# A nanobody on the helical face of dihydroneopterin aldolase

The nanobody covered a mostly helical surface of 7,8-dihydroneopterin aldolase from Opitutaceae, where arginines and acidic side chains surround alanines and a phenylalanine. All structures and binding outcomes here were computed, not measured.

Target: MSTDSITLSRMRFHSCHGALPEEKTRPQPWEVTVTLELPLDEAGRTDDLEKTIDYRRIHEAARAVMEGPPVNLVETLACRIAEDLLRAFAQVRAVSVDVTKLKPPVDFDFDGLKARVRRERK

Starting nanobody: QVQLQESGGGSVQAGGSLTLSCAASGYPFSIYDTGWFRQAPGKENEGVAAIEAFGADTTYADSVKGRFTISRDNAKDTVYLRMNSLKPEDTAIYYCASAAKFKLKPDTVQYWGQGTQVTVSS

The predicted pose of the binder on its target:
């Protein structure tokens, strides 16, 4: 059983998500990392674009959520991206999504809030 | 709830033009290929035209090449079919169809619209 994957690392967005009223109107910095688990052996052997996932579509799936209507939770963003990708690409066995809120509006001394979700095809 | 809503159908004389629209909602339209199929009475479902999610890559049935043009507007989640030089044999119900990857093969379609009638009189 293969553990092959494709990762788009640290895609950056400036978007208005969060539970506080000011977060709905003030864009904040976000990072998204997506990993798709799927067999890559046929694509690698044949060099055939039809045997892999177009990484532009992976990026667009993240963008559509991150630049879409505001939501309250980092978890919501991560779950939605993962579910959209798993639904769209039948050859994907599992999707992992990390969403990082880099500068949450709190008085904590930390490097932000990250939610990581993983969804498997059964 | 995924919805593909066709509009712009109707009746026209041979040689005339119509433009069909398909408005999509409930899924990340911008990562899906979208196209049109048609079915005339007593005939099999026929692929008409398809447009790739991002690029200008378009596919047309031989019977419509040079007369029909497919385009998309991802900001409005809409696909268009501009039909020029219409013939009576273009008379059919036209269906919008979407899939993450398809080449005018109905088996690969994930989402179907309800259809819009096009009637071309001689």
């Amino acid at each position: 059983m293969s553990t092959d994957s494709i990762t788009l690392s640290r895609m950056r967005f400036h978007s208005c998500h969060g539970a506080l009223p000011e977060e709905k109107t003030r864009p904040q910095p976000w990072e998204v990392t997506v990993t798709l688990e799927l067999p890559l052996d046929e694509a690698g052997r044949t060099d055939d674009l039809e045997k892999t996932i177009d990484y532009r579509r992976i990026h667009e799936a993240a963008r559509a959520v991150m630049e879409g209507p505001p939501v309250n939770l980092v978890e919501t963003l991560a779950c939605r991206i993962a579910e959209d990708l798993l639904r769209a690409f039948a050859q994907v066995r599992a999707v992992s999504v990390d969403v990082t809120k880099l500068k949450p509006p709190v008085d904590f001394d930390f490097d932000g809030l990250k939610a990581r979700v993983r969804r498997e095809r059964k | 709830q995924v919805q593909l809503q066709e509009s712009g159908g109707g009746s026209v004389q041979a040689g005339g033009s119509l433009t069909l629209s398909c408005a999509a909602s409930g899924y990340p339209f911008s990562i899906y290929d979208t196209g049109w199929f048609r079915q005339a009475p007593g005939k099999e479902n026929e692929g008409v035209a398809a447009i790739e999610a991002f690029g200008a890559d378009t596919t047309y049935a031989d019977s419509v090449k040079g007369r029909f043009t497919i385009s998309r507007d991802n900001a409005k989640d809409t696909v268009y079919l501009r039909m020029n030089s219409l013939k009576p044999e273009d008379t059919a119900i036209y269906y919008c169809a979407s899939a993450a990857k398809f080449k005018l093969k109905p088996d690969t379609v994930q989402y179907w619209g309800q259809g819009t009638q096009v009637t071309v009189s001689s």

Numbering is sequential along each chain, not by an antibody scheme. At the start, the binder's D33 and E52 formed salt bridges with target R57, while I31 and A100 hydrogen-bonded to it through the backbone. Substitutions always refer to the binder.

## Around the target's R57

Trial 1 combined F54E and A100M. F54 had rested against the target's R56, R57 and E60, and A100 had touched F89 as well as R57. The pair was expected to lower affinity sharply. No reliable complex emerged. A glutamate near target E60 or a long methionine near F89 could have been responsible.

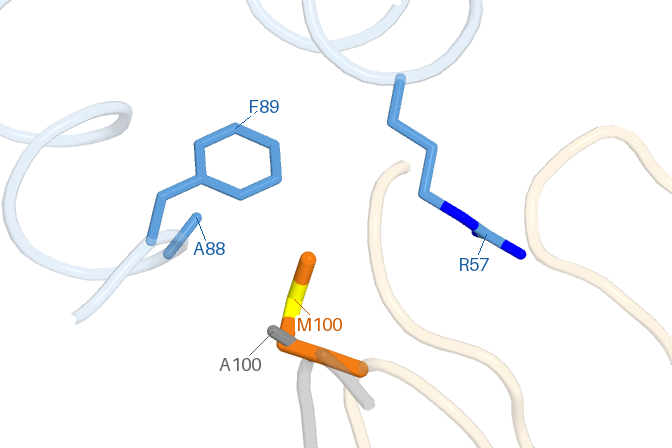
A100M near target R57, A88 and F89, with the old side chain gray, the new one orange and the target's residues blue. Dashes in these pictures mark polar contacts in a single prediction; the text follows the consensus of the predictions, so the two can differ.

Trial 2 made I31A, D33I, A53T and F54L. I31 had lain against the target's R57, E60 and A61, D33 had paired with R57, A53 had grazed it, and F54 had covered R56, R57 and E60. According to the structural model, the set greatly decreased binding. The nanobody could not be placed with confidence, perhaps because R57 lost a charged partner and nonpolar cover together.

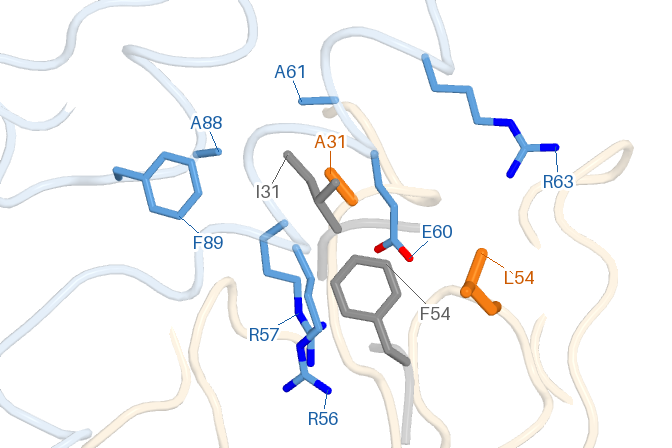
I31A and F54L, with target R56, R57, E60 and A61 among the residues drawn.

## The target's D84 to F89 patch

Trial 3 introduced Y27F, P28N, Y32A and A100V. The old residues had met the target at R87 (faintly), D84, A88, and R57 and F89, respectively. The short version: likely much worse binding. The binding mode became uncertain, and the cause could not be assigned to one substitution.

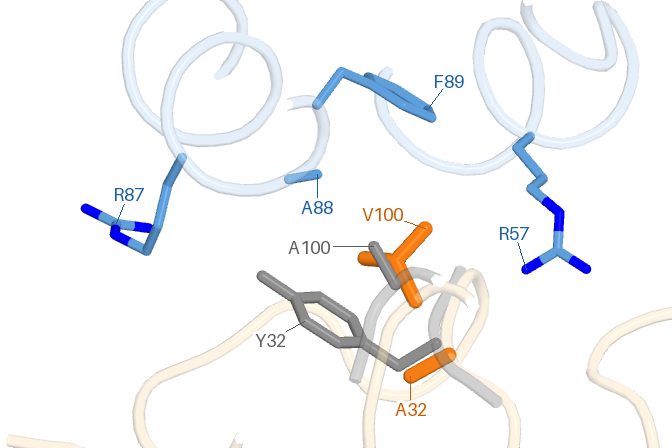
A100V and Y32A beside target R57, R87, A88 and F89.

Trial 4 took A100V alone, replacing the alanine that touched target R57 and F89. Predicted binding was higher, and this became the current lead. Valine kept the backbone hydrogen bond and the F89 contact and also reached A88, probably filling a small nonpolar space. Trial 3's loss therefore seemed to involve its other substitutions.

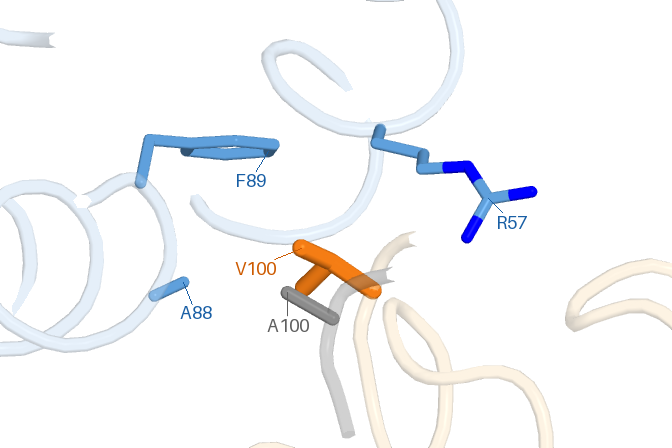
A100V beside target R57, A88 and F89.

## CDR1 and CDR2 along the helices

Trial 5 tested F54Y on the ring lying across target R56, R57 and E60. It was expected to lower affinity steeply. With no dependable complex to inspect, the reason stayed unclear, though the added hydroxyl may have lacked room or a partner.

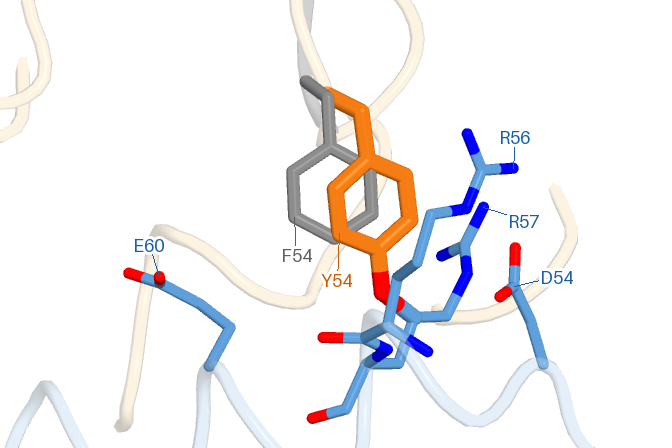
F54Y with target D54, R56, R57 and E60.

Trial 6 grouped Y27F, Y32L, E52T and F54Y. Y27 had brushed target R87, Y32 had rested on A88, and F54 had spanned R56, R57 and E60. In the current lead, E52 paired with target R56. The model indicated far weaker binding and gave no trustworthy placement. F54Y alone had done the same, so little was learned about the others.

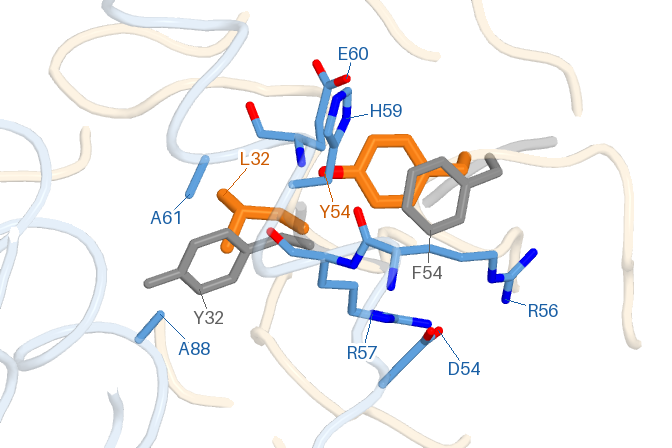
F54Y and Y32L, laid onto the earlier design's pose, near target R56, R57, E60 and A88.

Trial 7 paired G26W with D33Q. G26 had made a backbone hydrogen bond to target R87, and D33 a salt bridge to R57. Much worse binding was the likely result. The complex was unresolved. Glutamine cannot replace aspartate's charge, and tryptophan may have distorted a loop that relied on glycine's flexibility.

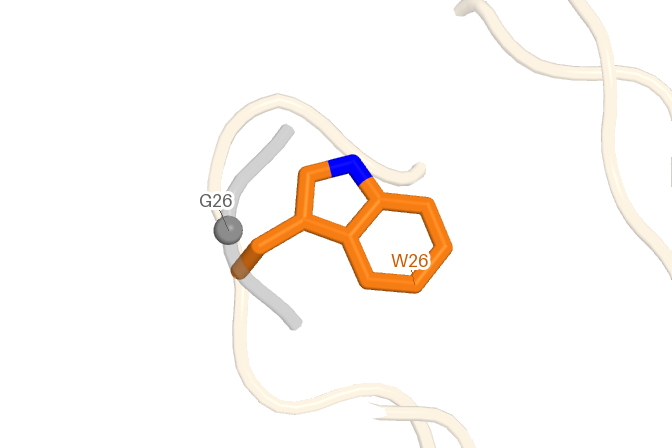
G26W, with no target residue close enough to be drawn.

Trial 8 made P28Y, Y32E, E52D and V100N. P28 had touched target D84, Y32 had rested on A88, E52 had paired with R56, and V100 had met R57, A88 and F89. Computed binding was far lower. No convincing arrangement was found, possibly because two polar side chains now faced the nonpolar A88 and F89.

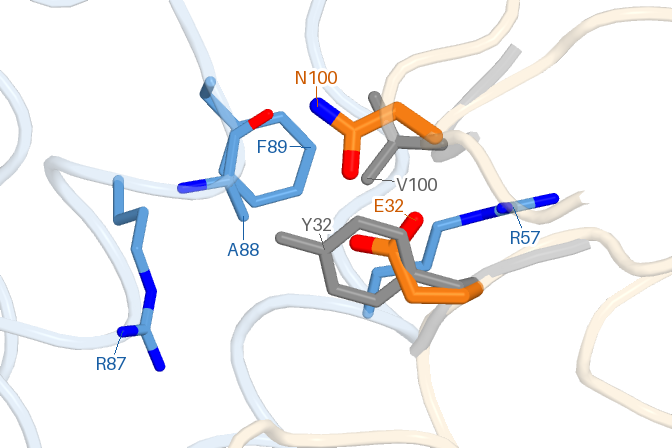
V100N and Y32E, laid onto the earlier design's pose, with target R57, R87, A88 and F89.

Trial 9 combined Y27F, P28R, I31Y and F54L. Y27 had skimmed target R87 and P28 had met D84, while I31 and F54 both lay on R57 and E60. The set was expected to lower affinity severely. The nanobody's position was uncertain, and the larger residues at 28 and 31 may have crowded the helices.

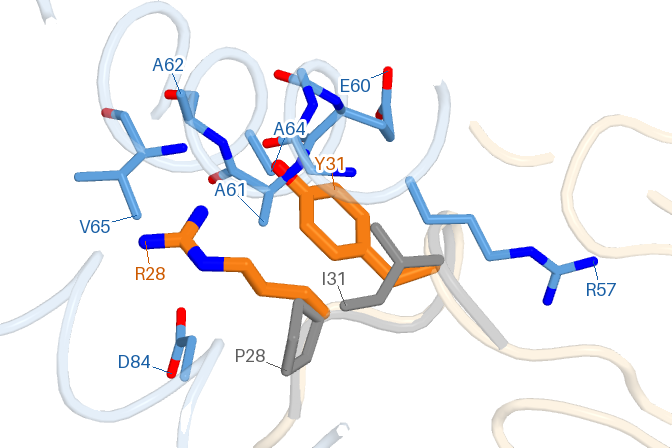
I31Y and P28R, laid onto the earlier design's pose, near target R57, E60, A61, A64 and D84.

Trial 10 joined F54V, at the ring covering target R56, R57 and E60, with K103F, at a lysine salt-bridged to target E50. According to the model, binding decreased. V54 touched R56 and R57 but no longer E60, and F103 lay against E50 without a charge to offer. The binder's E52 and K101 also lost their salt bridges, and I31 lost its packing against R57. Shorter reach and weaker charge pairing probably both contributed.

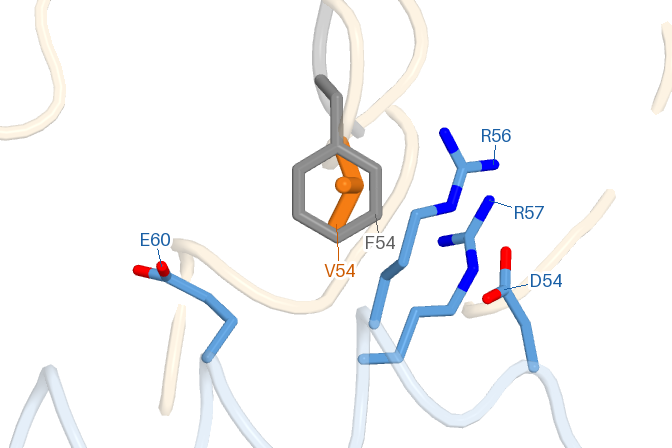
F54V with target D54, R56, R57 and E60.

Trial 11 put F54V with E52G, changing that same ring and the glutamate paired with target R56. In short, binding was likely much worse. Unlike trial 10, it gave no credible complex, suggesting that the acid at 52, or the loop shape it supported, mattered.

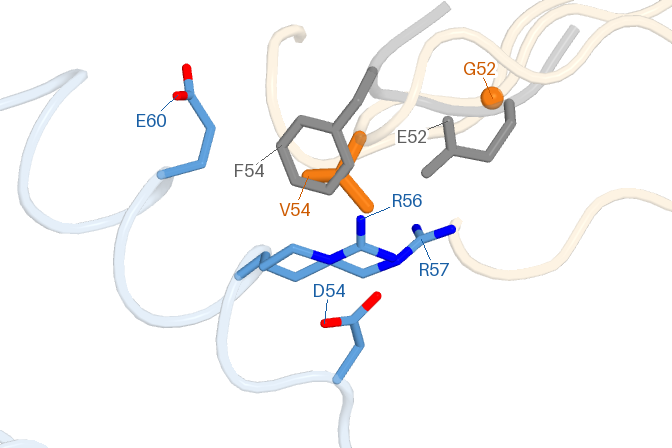
F54V and E52G with target D54, R56, R57 and E60.

Trial 12 made S30L and Y32V. S30 had hydrogen-bonded to target E60, and Y32 had leaned on A88. Predicted binding was far lower, with no settled placement. Leucine has no hydroxyl for E60, and valine may have been too short to reach A88.

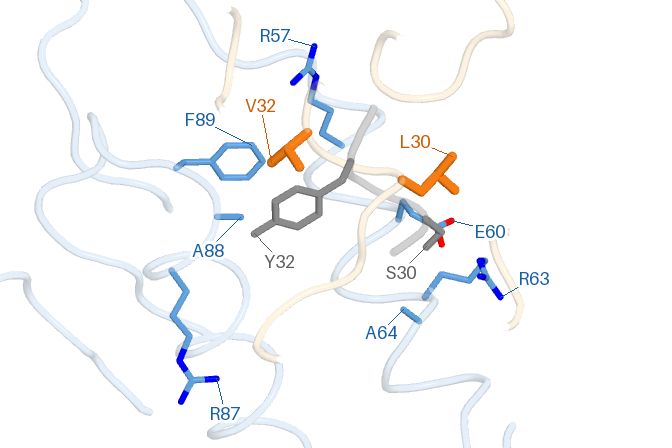
Y32V and S30L, with target E60 and A88 among the residues drawn.

## The flanks at the target's E50 and D84

Trial 13 introduced P28L, K103L, Q110E and Y111G. P28 had touched target D84, K103 had paired with E50, Q110 had hydrogen-bonded to the A88 backbone, and Y111 had grazed R87. The set was expected to lower affinity substantially. L28 kept D84 and reached A61, but L103 scarcely met E50, positions 110 and 111 lost steady contact, and K101 lost its E50 salt bridge. The polar losses apparently outweighed the added packing.

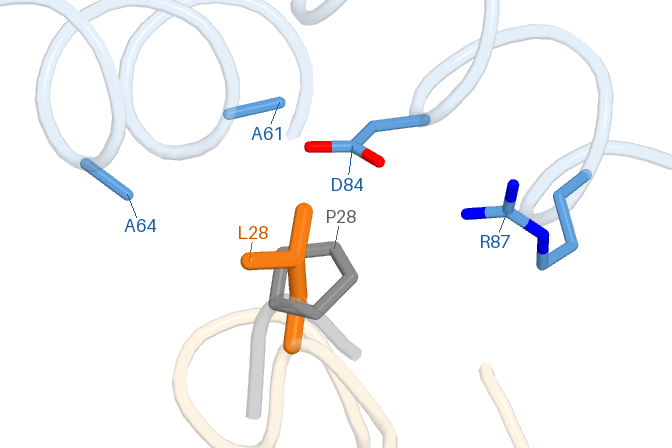
P28L with target A61, A64, D84 and R87.

Trial 14 paired P28T with K101N. P28 had rested against target D84, while K101 had held E50 through a salt bridge and a hydrogen bond to its backbone. According to the model, binding increased, and both were carried into the current lead. T28 hydrogen-bonded to D84, whereas N101 only brushed E50. The new bond plausibly helped while the binder's K103 still paired with E50, but neither substitution was tested alone.

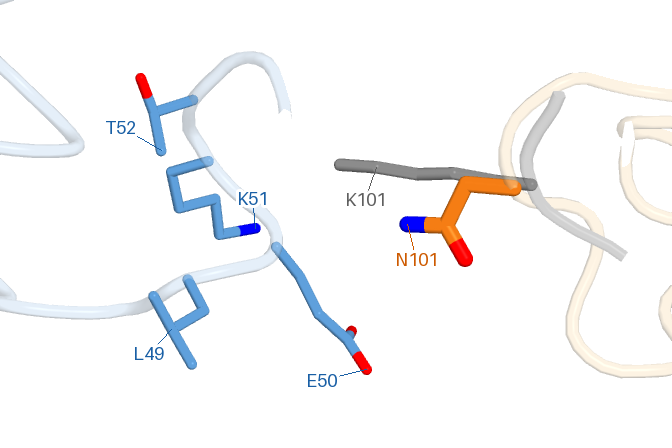
K101N beside target L49, E50, K51 and T52.

Trial 15 made S30T, D33Y, N101D and K103M. S30 had hydrogen-bonded to target E60, D33 had paired with R57, N101 had lightly touched E50, and K103 had salt-bridged it. The short version: likely far worse binding. No reliable complex formed in the model. Removing charged partners of R57 and E50, while placing an acid near E50, was a plausible cause.

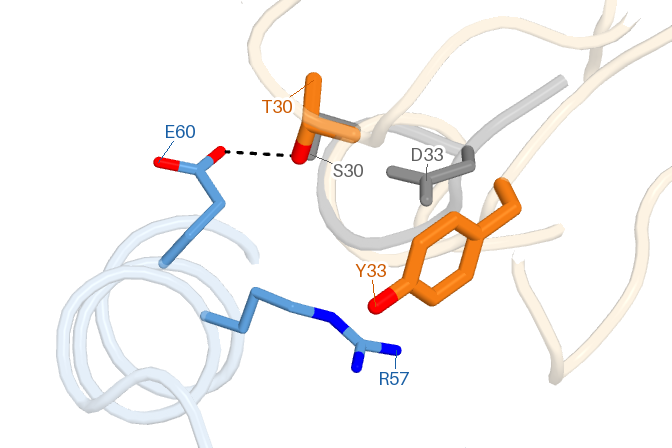
S30T and D33Y with target R57 and E60.

## Between the target's A88 and R56

Trial 16 tested Y32Q alone, replacing the tyrosine against target A88. Modelled binding was much lower. Q32 left A88 and only grazed R57. The binder's V100 also lost A88 while gaining packing against R57, and E52 lost its bridge to R56. The ring seemed to brace the wider interface, consistent with the predicted losses in every variant that replaced it.

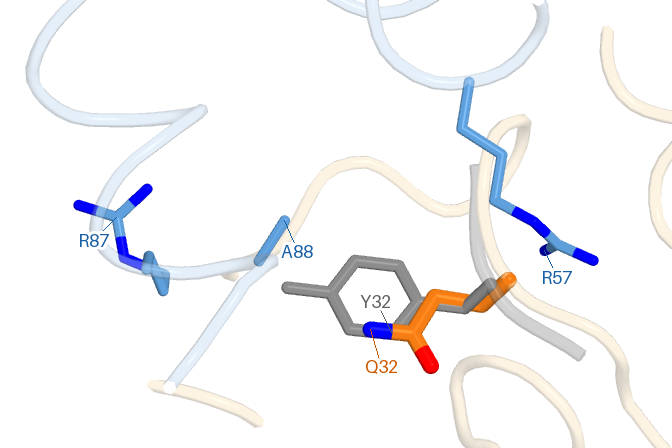
Y32Q with target R57, R87 and A88.

Trial 17 combined E52D, F54I, G55D and F102L. E52 had paired with target R56 but sat near the like charge of the target's D54. The binder's F54 had covered R56, R57 and E60, while G55 and F102 had no steady contact. The set was expected to raise affinity, and all four were kept.

D52 paired with R57, D55 took over R56, and I54 retained the ring's partners, including the E60 that valine had missed. N101 gained a hydrogen bond to E50, I31 lost its packing against R57, and L102 made no steady contact. Better placement of the acids probably helped, although no substitution was isolated and E52D had also appeared in trial 8's predicted loss.

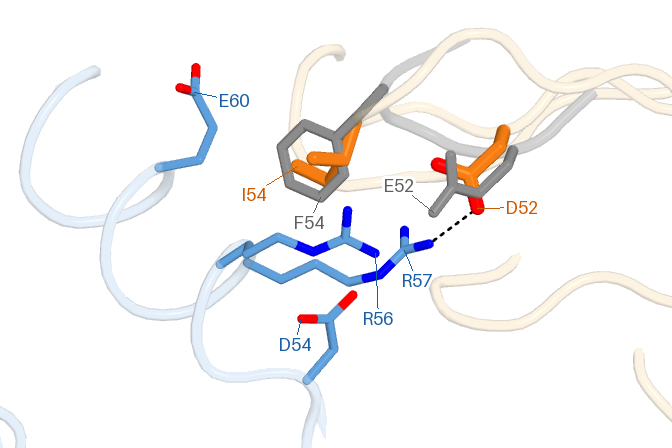
F54I and E52D with target D54, R56, R57 and E60.

## What this surface favors

The best design overall came from trial 17 and carried P28T, E52D, F54I, G55D, A100V, K101N and F102L. It was predicted to bind far better than the start, with moderate confidence in its interface.

Final nanobody: QVQLQESGGGSVQAGGSLTLSCAASGYTFSIYDTGWFRQAPGKENEGVAAIDAIDADTTYADSVKGRFTISRDNAKDTVYLRMNSLKPEDTAIYYCASAVNLKLKPDTVQYWGQGTQVTVSS

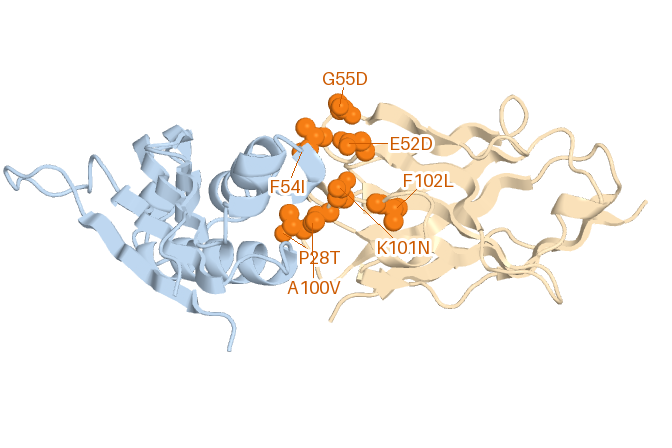
The whole final complex, with the target pale blue, the binder pale orange and the side chains that differ from the start as orange spheres.

The predictions favored acids at binder positions 33, 52 and 55, facing the target's R57 and R56, with isoleucine or phenylalanine at 54 lying across those arginines and E60. Binder I31 rested on the target's E60 and A61. The target's A88 and F89 suited tyrosine at 32 and valine at 100. Around this core, the favored design placed small hydroxyl side chains at 28 and 30 for target D84 and E60, asparagine at 101 and lysine at 103 for E50, and glutamine at 110 for the A88 backbone.

The clearest predicted changes to avoid were tyrosine at binder position 54 and glutamine at 32, each damaging on its own. Removing the charge at 33, 52 or 103, or adding bulk at 28, 30 or 31, was also disfavored, although that evidence came only from combined substitutions.